The surface this binder covers on its target, a YlbF family regulator, is mostly helical. Leucines and isoleucines give it a hydrophobic floor, with aspartates, glutamate and lysines alongside.

Target sequence: MLATVEIIELLDLTDELSDMINQSEQMINYIEKKKQLKEDEAAQKLIKAFEEKKQQYEEVQRFGRYHPDYRQITKETRLLKRDVDMLDAVAKFKIAERELQMLLDDISEKIAHSVSKQIMVPRDGALFTDVGCGHGGSCGCNAS

The starting design is a 63-residue minibinder with two helices joined by an acidic loop: PSAEEVSLLIALLLRLVASVWLKPPADDDDDDDDDFRRIMRRWRRRLRQIAEQAWREAEEEEQ

This is the structural model for those sequences.
């Protein structure tokens, strides 16, 4: 077990990192674009229409058999989905969502590299000699 | 890393995700949390994979 002071310091740094993420441009932009999408009346009407058509699609699909309206409901559902995806507010929200995901992935990558410090070995030309041994592998010619 | 260090890493990563997930200044009537939930679950899974890799490295050093 690590000392109590060291654990408290790590918890404080972890909390500071969470605050930096919540205050990031990517998080603020995500929240703003989500709010703008919710407040866009045209987008919400089209999203609602899509969701209602999707329910009809799911009901038709549950029969698993031919339904008289199967083709038309499927086609209308796909067209509504496309129309929703083409809306400016939806496109801007998806961009903001992707940027937030990229920020989190970048943070994860930095954590991974910090945990596995054996990835890169510093080259040290001052200690490098060619005295009958492999470079960087076996004799005292390796330093830090 | 040691097994003790990996256990601490797991606890810190879980705390990090919880702090970001539960902290956003969201509207109280936000009924569209599914997108944010998906992002947070994906990030938590990524961090879990990192912890699992660190655990495997610790086991290999003991073996």

Its first helix lies along target L10 to I21 and also reaches target I111 and V115. Its second helix meets target M27 and Y30 and runs from target F93 to A112. All structures and binding effects here are computed, so experiments might show something different. Each trial makes substitutions in the current lead, initially this starting design, and is compared with it.

Trial 1 is R15Y+D33E+F36Y. Binder R15 rests on target L11 and T14 and forms a salt bridge with target D15. Binder D33 pairs with target K34, and binder F36 sits against target M27 and Y30. The variant ranks far worse. It has no reliable placement, so new contacts cannot be read. Losing the arginine's charge or burying a tyrosine hydroxyl could contribute.

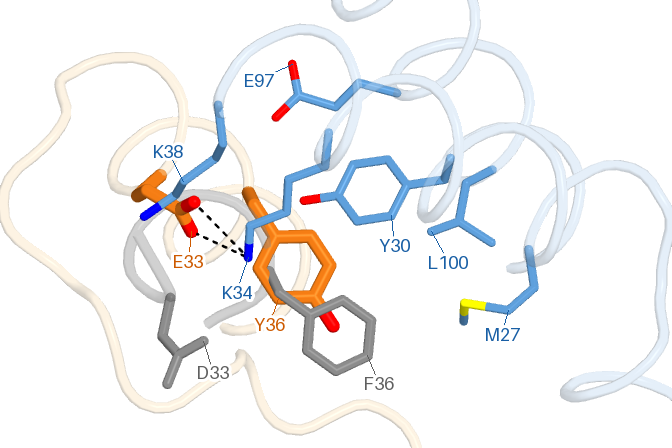
F36Y and D33E near target M27, Y30 and K34, with old side chains gray, new ones orange and target residues blue. In every panel, a dashed line is a polar contact in that particular model; the discussion ignores those that don't recur across predictions.

Trial 2, V20I+F36I+W43D, changes F36 along with V20, which touches target S18 and I21, and W43, which lies against target I21 and L104 and hydrogen-bonds to target S108 and the L104 backbone. It comes out far behind in the prediction, and its position is uncertain. Aspartate is costly to bury among hydrocarbon side chains, making W43D a plausible cause, though it is not isolated.

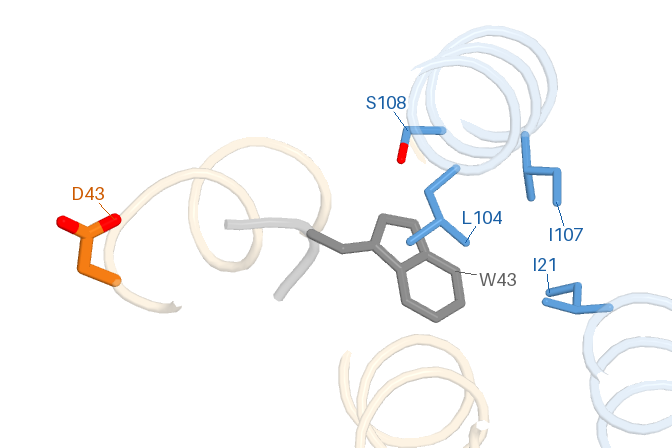
W43D, overlaid on the earlier pose, near target I21, L104 and S108.

Trial 3 combines L12E+V20I+F36L+R42N. Besides V20 and F36, it replaces L12, which covers target L10 and L11, and R42, which pairs with target D105. The modelled interface deteriorates sharply. The binder shifts, its E12 and I20 only graze the target, and its N42 has no stable partner. Even the unchanged binder L13 and R15 lose packing, perhaps because a charge beside the target's leucines unsettles the whole first helix.

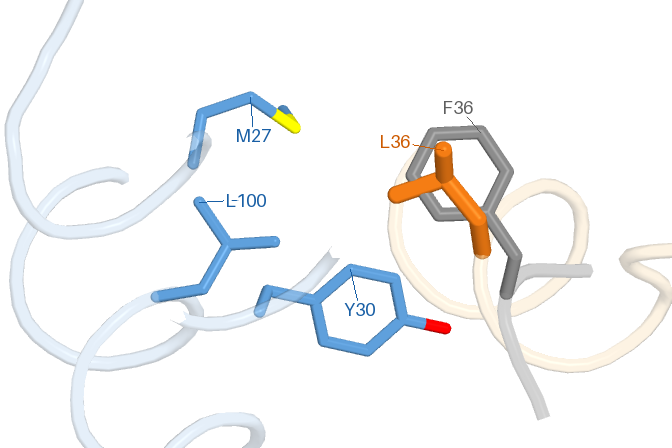
F36L beside target M27, Y30 and L100.

In trial 4, the substitutions are L13G+L16A+I39L+M40E. Binder L13 meets target I111, L16 covers target T14, L17 and S18, I39 meets target Y30 and E97, and M40 brushes target L104. The result is greatly inferior by the score, with no dependable bound structure. Trimming both leucines probably removes useful packing, and glycine also tends to destabilize helices.

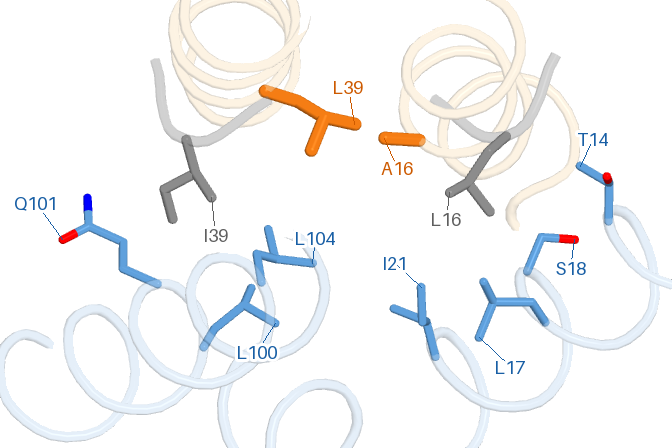
L16A and I39L, overlaid on the earlier pose, near target T14, L17, L100 and L104.

Trial 5 makes L12T+V20N+D31P+I39V. Binder D31 is a loop residue without a lasting contact, while L12 touches target L10 and L11, V20 target S18 and I21, and I39 target Y30 and E97. This ranks much worse and cannot be placed with confidence. Making several packing residues smaller or more polar at once may leave too little hydrophobic contact.

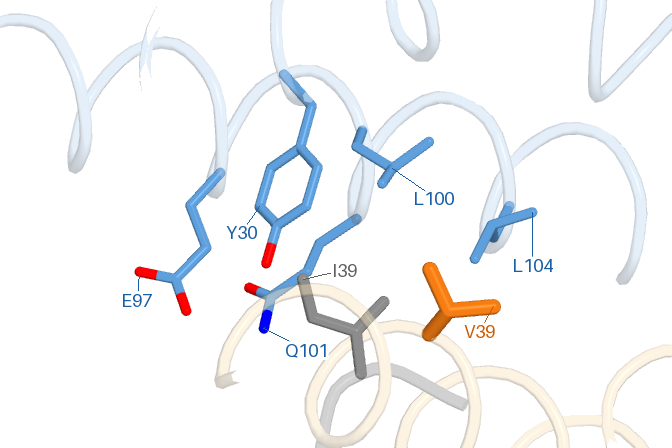
I39V, overlaid on the earlier pose, near target Y30, E97 and L100.

Trial 6 is D29E+D35G+W43F+E57Q. Binder D35 touches target F93 but lies near the like-charged target E97, and W43 spans target I21 and L104. Binder D29 grazes target K38, and E57 grazes target S116 and Q118. The variant comes out behind. Binder E29 gains a salt bridge to target K38, but F43 keeps only target L104, and I39 leaves target Y30. Glycine may loosen the second helix, although its effect cannot be separated from the others.

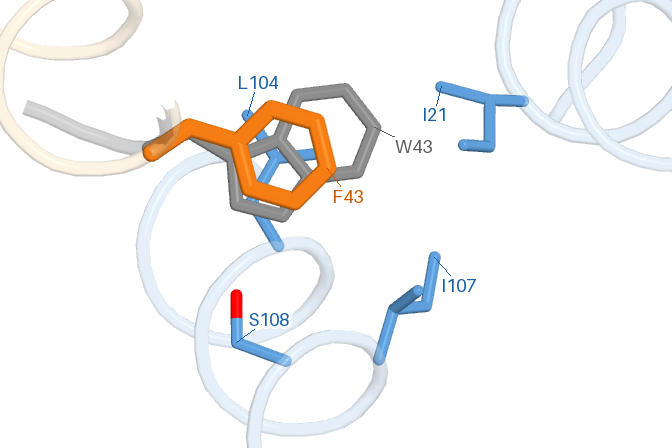
W43F among target I21, L104, I107 and S108.

Trial 7, E4A+D31E+D35G+W43F, repeats the changes at 35 and 43 in different company. Binder E4 lightly touches target M1, and D31 has no regular partner. By the score it is far inferior. Binder F43 meets target L104 and S108, and I39 again loses target Y30. The contacts do not explain why the drop exceeds that of trial 6.

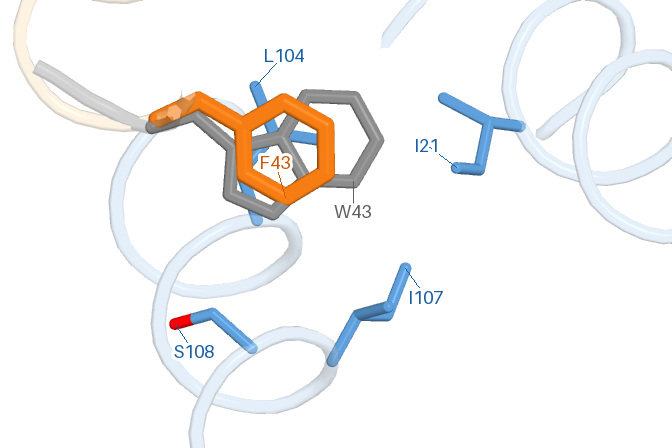
W43F with target L104 and S108 and the nearby I21 and I107.

Trial 8 introduces L12M+L16F+R46Q. The two binder leucines cover the target helix between L10 and S18, while R46 just reaches target S108. The modelled interface deteriorates greatly. Binder Q46 hydrogen-bonds to target D105, S108 and the P122 backbone, yet M12 retains only target L10, and F16 only target T14. Binder R15 and V20 also lose packing, suggesting a poorly seated first helix that the new hydrogen bonds cannot offset.

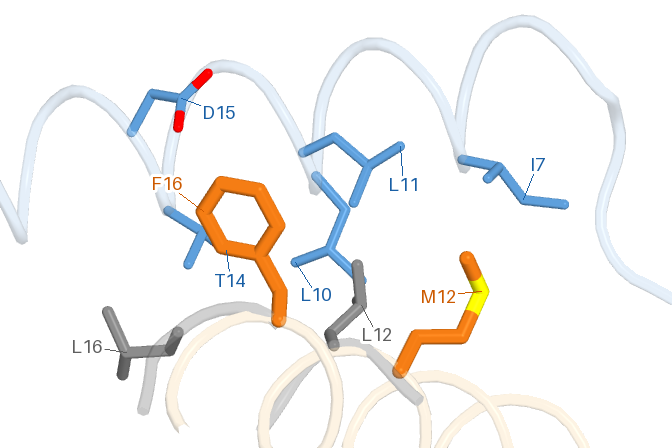
L16F and L12M near target L10, L11 and T14, with the old binder overlaid on the new pose.

Trial 9 is P24A+D34E+R46N. Neither P24, in the binder's loop, nor D34, in its second helix, holds a contact, and R46 only grazes target S108. The variant ranks better and becomes the current lead, carrying all three substitutions forward. Binder N46 rests on target V121, I50 gains target I119 and V121, and V20 makes a backbone hydrogen bond to target N22. A shorter residue at 46 may let the target loop approach, though no substitution earns the credit alone.

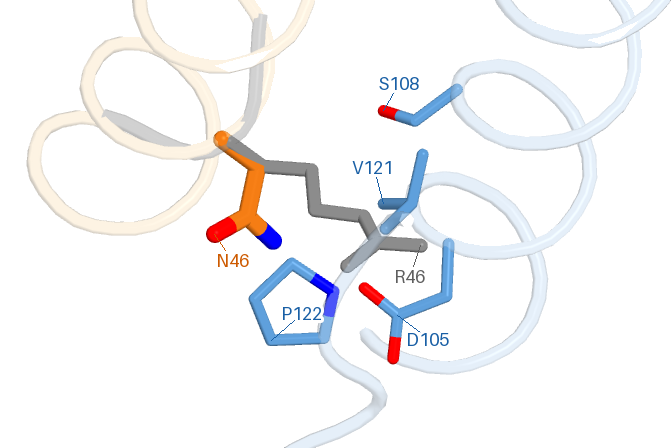
R46N near target D105, S108, V121 and P122, with the old binder overlaid on the new pose.

Trial 10 applies D28E+E34M+F36W+R38S. Binder F36 lies against target M27 and Y30, and R38 forms a salt bridge with target E97. Binder D28 skims target K35, and E34 has no partner. The prediction puts this behind the current lead. Binder W36 keeps the packing but loses the backbone hydrogen bond to target Y30, S38 holds nothing, and V20 loses its bond to target N22. These polar losses plausibly outweigh a new bond from N46 to target D105.

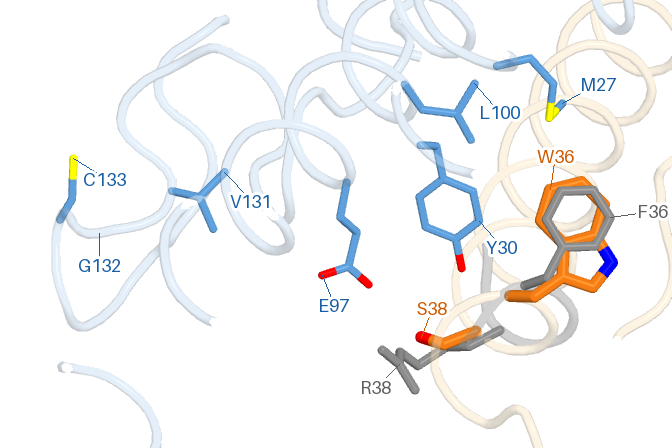
F36W and R38S near target M27, Y30, E97 and L100.

In trial 11, E4D+F36Y+I39V+N46D, F36 changes together with E4, which touches target M1, I39, which now contacts target Y30, E97, L100 and Q101, and N46, on target V121. It ranks worse. Binder Y36 preserves the old contacts, but V39 loses target Y30 and L100, and D46 brings a negative charge close to target D105. Thinner packing and repulsion are both likely costs.

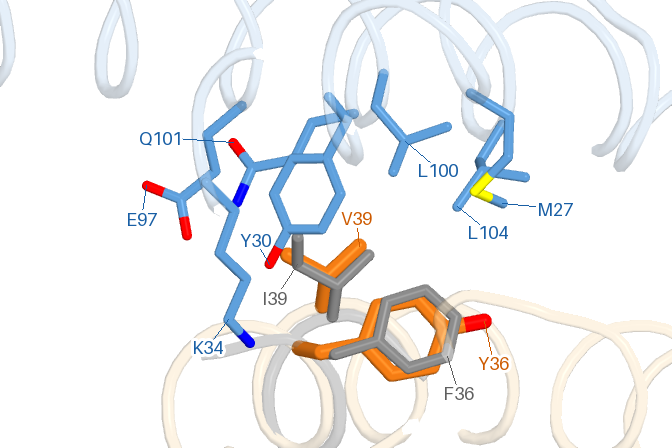
I39V and F36Y near target M27, Y30, L100 and Q101.

Trial 12 is L12M+L16N+R38K+R42W. The binder leucines cover target L10, L11 and T14 through S18, while R38 pairs with target E97 and R42 with target D105 and D124. This is much inferior by the score, and no trustworthy placement emerges. Asparagine probably suits the hydrophobic site at 16 poorly, and tryptophan cannot replace the salt bridges at 42.

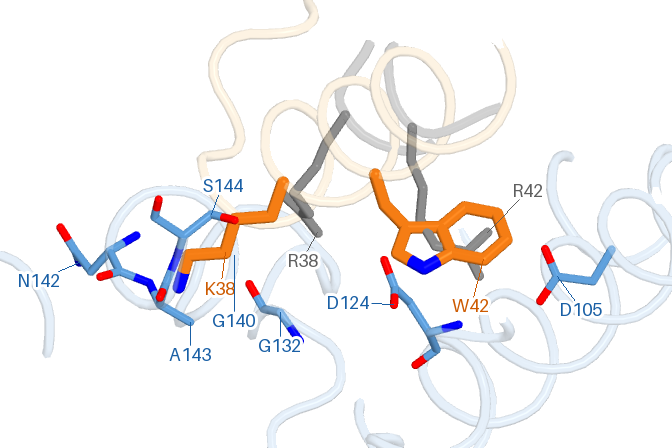
R42W and R38K, overlaid on the earlier pose, near target D105 and D124.

Trial 13 brings L12P+V20I+D35E+E57H. Binder L12 covers target L10 and L11, V20 touches target S18, I21 and N22, D35 now pairs with target K34, and E57 hydrogen-bonds to target S116. The modelled interface deteriorates severely. Binder E35 keeps the salt bridge and P12 still touches both leucines, but E4, L9 and R15 lose packing along the first helix. Proline lacks the amide hydrogen a helix needs, so distortion is a reasonable inference.

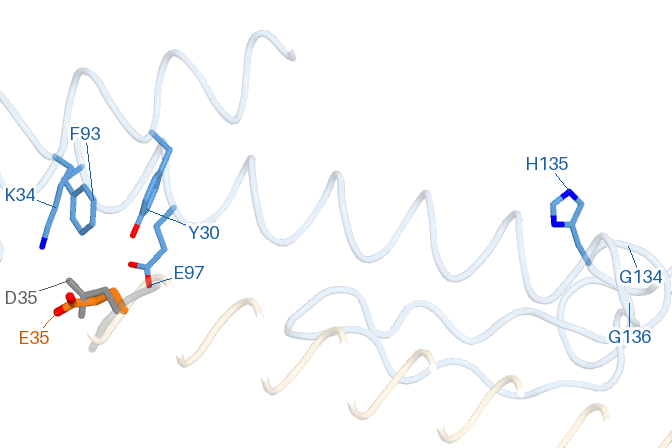
D35E beside target Y30, K34, F93 and E97.

Trial 14, L12H+D31E+E34F+R38S, alters the binder leucine on target L10 and L11, the arginine paired with target E97, and two acids without partners. It falls far behind in the prediction. Binder H12 hydrogen-bonds to target T14 but gives up target L11, F34 reaches target G134, and the salt bridge at 38 disappears. The new contacts seem poor compensation for those lost.

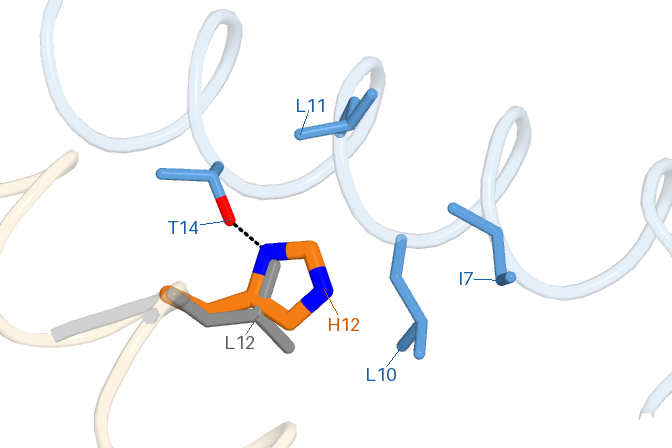
L12H among target I7, L10, L11 and T14.

Trial 15 is I10A+D27L+W43F+E57L. Binder I10 and D27 have no stable contacts, W43 lies on target I21 and L104 and bonds to target S108, and E57 bonds to target S116. The variant comes out ahead, and all four substitutions enter the current lead. Binder L27 now meets target I31, L57 meets target I119, and I50 gains target I111, while F43 keeps target L104. Since W43F also appears in the losing trials 6 and 7, the new leucine contacts, or keeping D35, may make the difference.

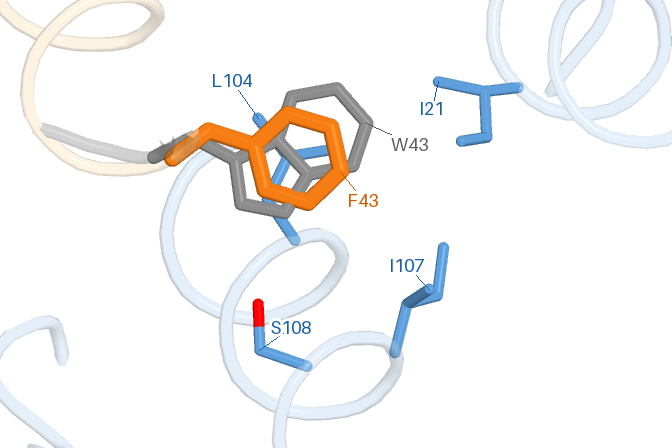
W43F facing target I21, L104, I107 and S108.

Trial 16 makes L8P+R42Q+I50Q+L57R. Binder L8 touches target L2, R42 target Q101 and D124, and L57 target I119, while I50 nestles among target S108, I111, A112, I119 and V121. The variant ranks far worse. The binder shifts, its Q50 retains only target A112, and its P8 and R57 lose contact. Polar side chains probably fit this hydrophobic patch badly, and proline may also disturb the first helix.

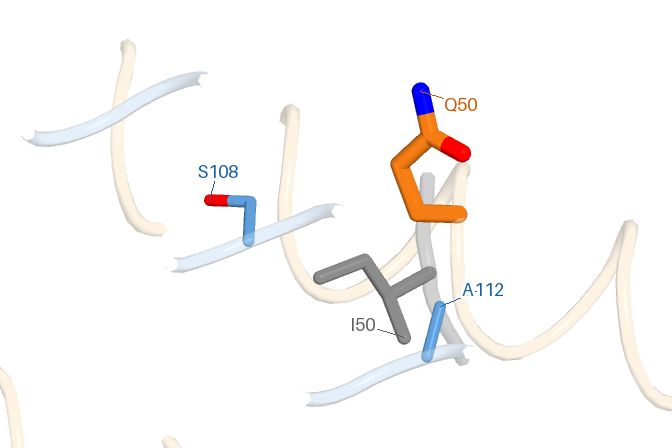
I50Q near target S108 and A112, with the old binder overlaid on the new pose.

Trial 17 is S19G+K23G+D35S. Binder S19 brushes target D15, S18 and N22, K23 pairs with target D19, and D35 pairs with target K34 while lying near target E97. The ranking is essentially unchanged, and the current lead stays. Binder S35 hydrogen-bonds to target Y30 and E97, and G19 makes a backbone bond to target N22. These gains, with less repulsion, may balance the lost salt bridges.

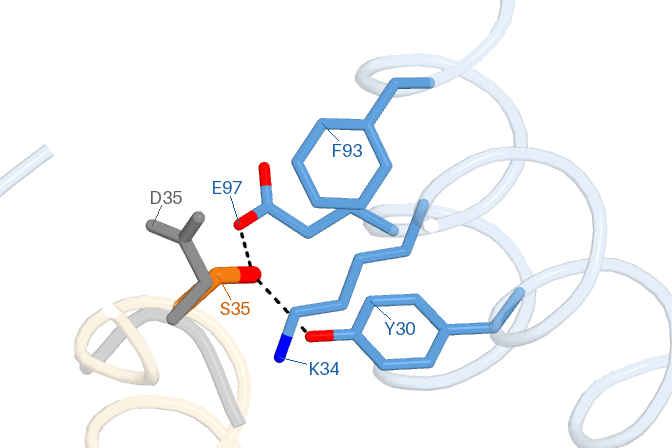
D35S beside target Y30, K34, F93 and E97.

Trial 18 combines L8W+D35T+F43L+A54Y. Binder L8 rests on target L2, D35 engages target K34 and F93, F43 lies on target L104, and A54 skims target V115 and I119. The result is inferior by the score. Binder W8 moves to target I7, Y54 settles on target V115 and I119, and L43 keeps target L104. However, E4 loses target M1 and I50 loses target S108, so the bulkier residues may gain packing at their neighbors' expense.

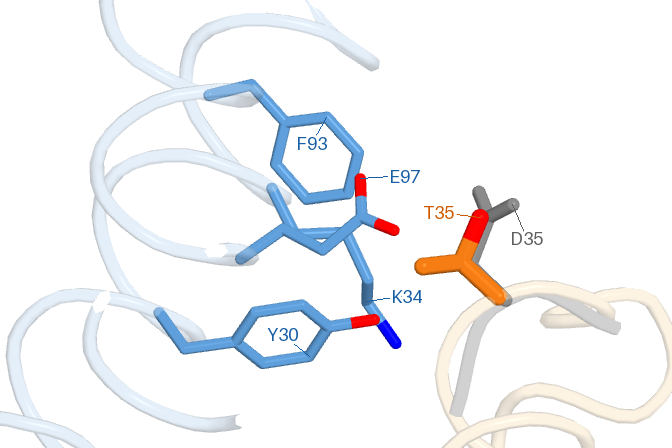
D35T beside target Y30, K34, F93 and E97.

The best design overall comes from trial 15 and ranks better than the start, with a confidently predicted interface. It carries I10A+P24A+D27L+D34E+W43F+R46N+E57L.

Final sequence: PSAEEVSLLAALLLRLVASVWLKAPALDDDDDDEDFRRIMRRFRRNLRQIAEQAWRLAEEEEQ

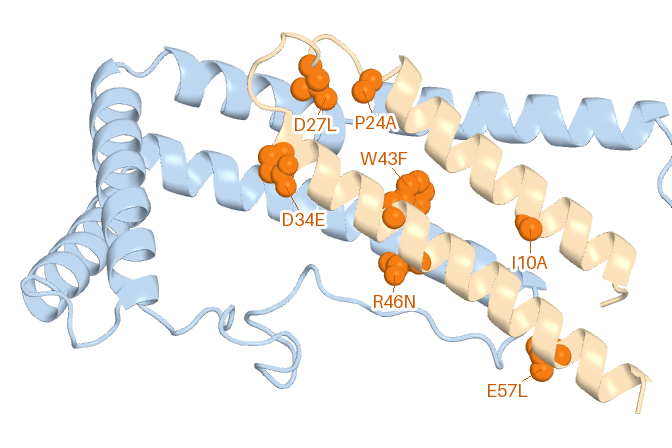
The final complex, with the target pale blue, the binder pale orange and side chains that differ from the start as orange spheres.

The predictions favor hydrophobic contact along both binder helices, although every trial changes several residues, so single-position preferences remain inferences. On the first helix, they favor leucines at 12, 13 and 16 and valine at 20, with R15 paired to target D15. Every variant that replaces L12, L16 or V20 ranks far worse.

On the second helix, they favor F36 against target M27 and Y30, I39 against target L100, an aromatic ring at 43 over target L104, and I50 amid target I111, I119 and V121. Arginines at 38 and 42 suit the acidic surroundings, as does a small neutral amide at 46. Leucines at binder 27 and 57 extend the packing to target I31 and I119, while positions 19, 23 and 35 tolerate some change.

The predictions disfavor charged or polar residues at the hydrophobic sites, prolines within the first helix, and an acid beside target D105. Above all, they favor extending the existing packing over trading it for new hydrogen bonds.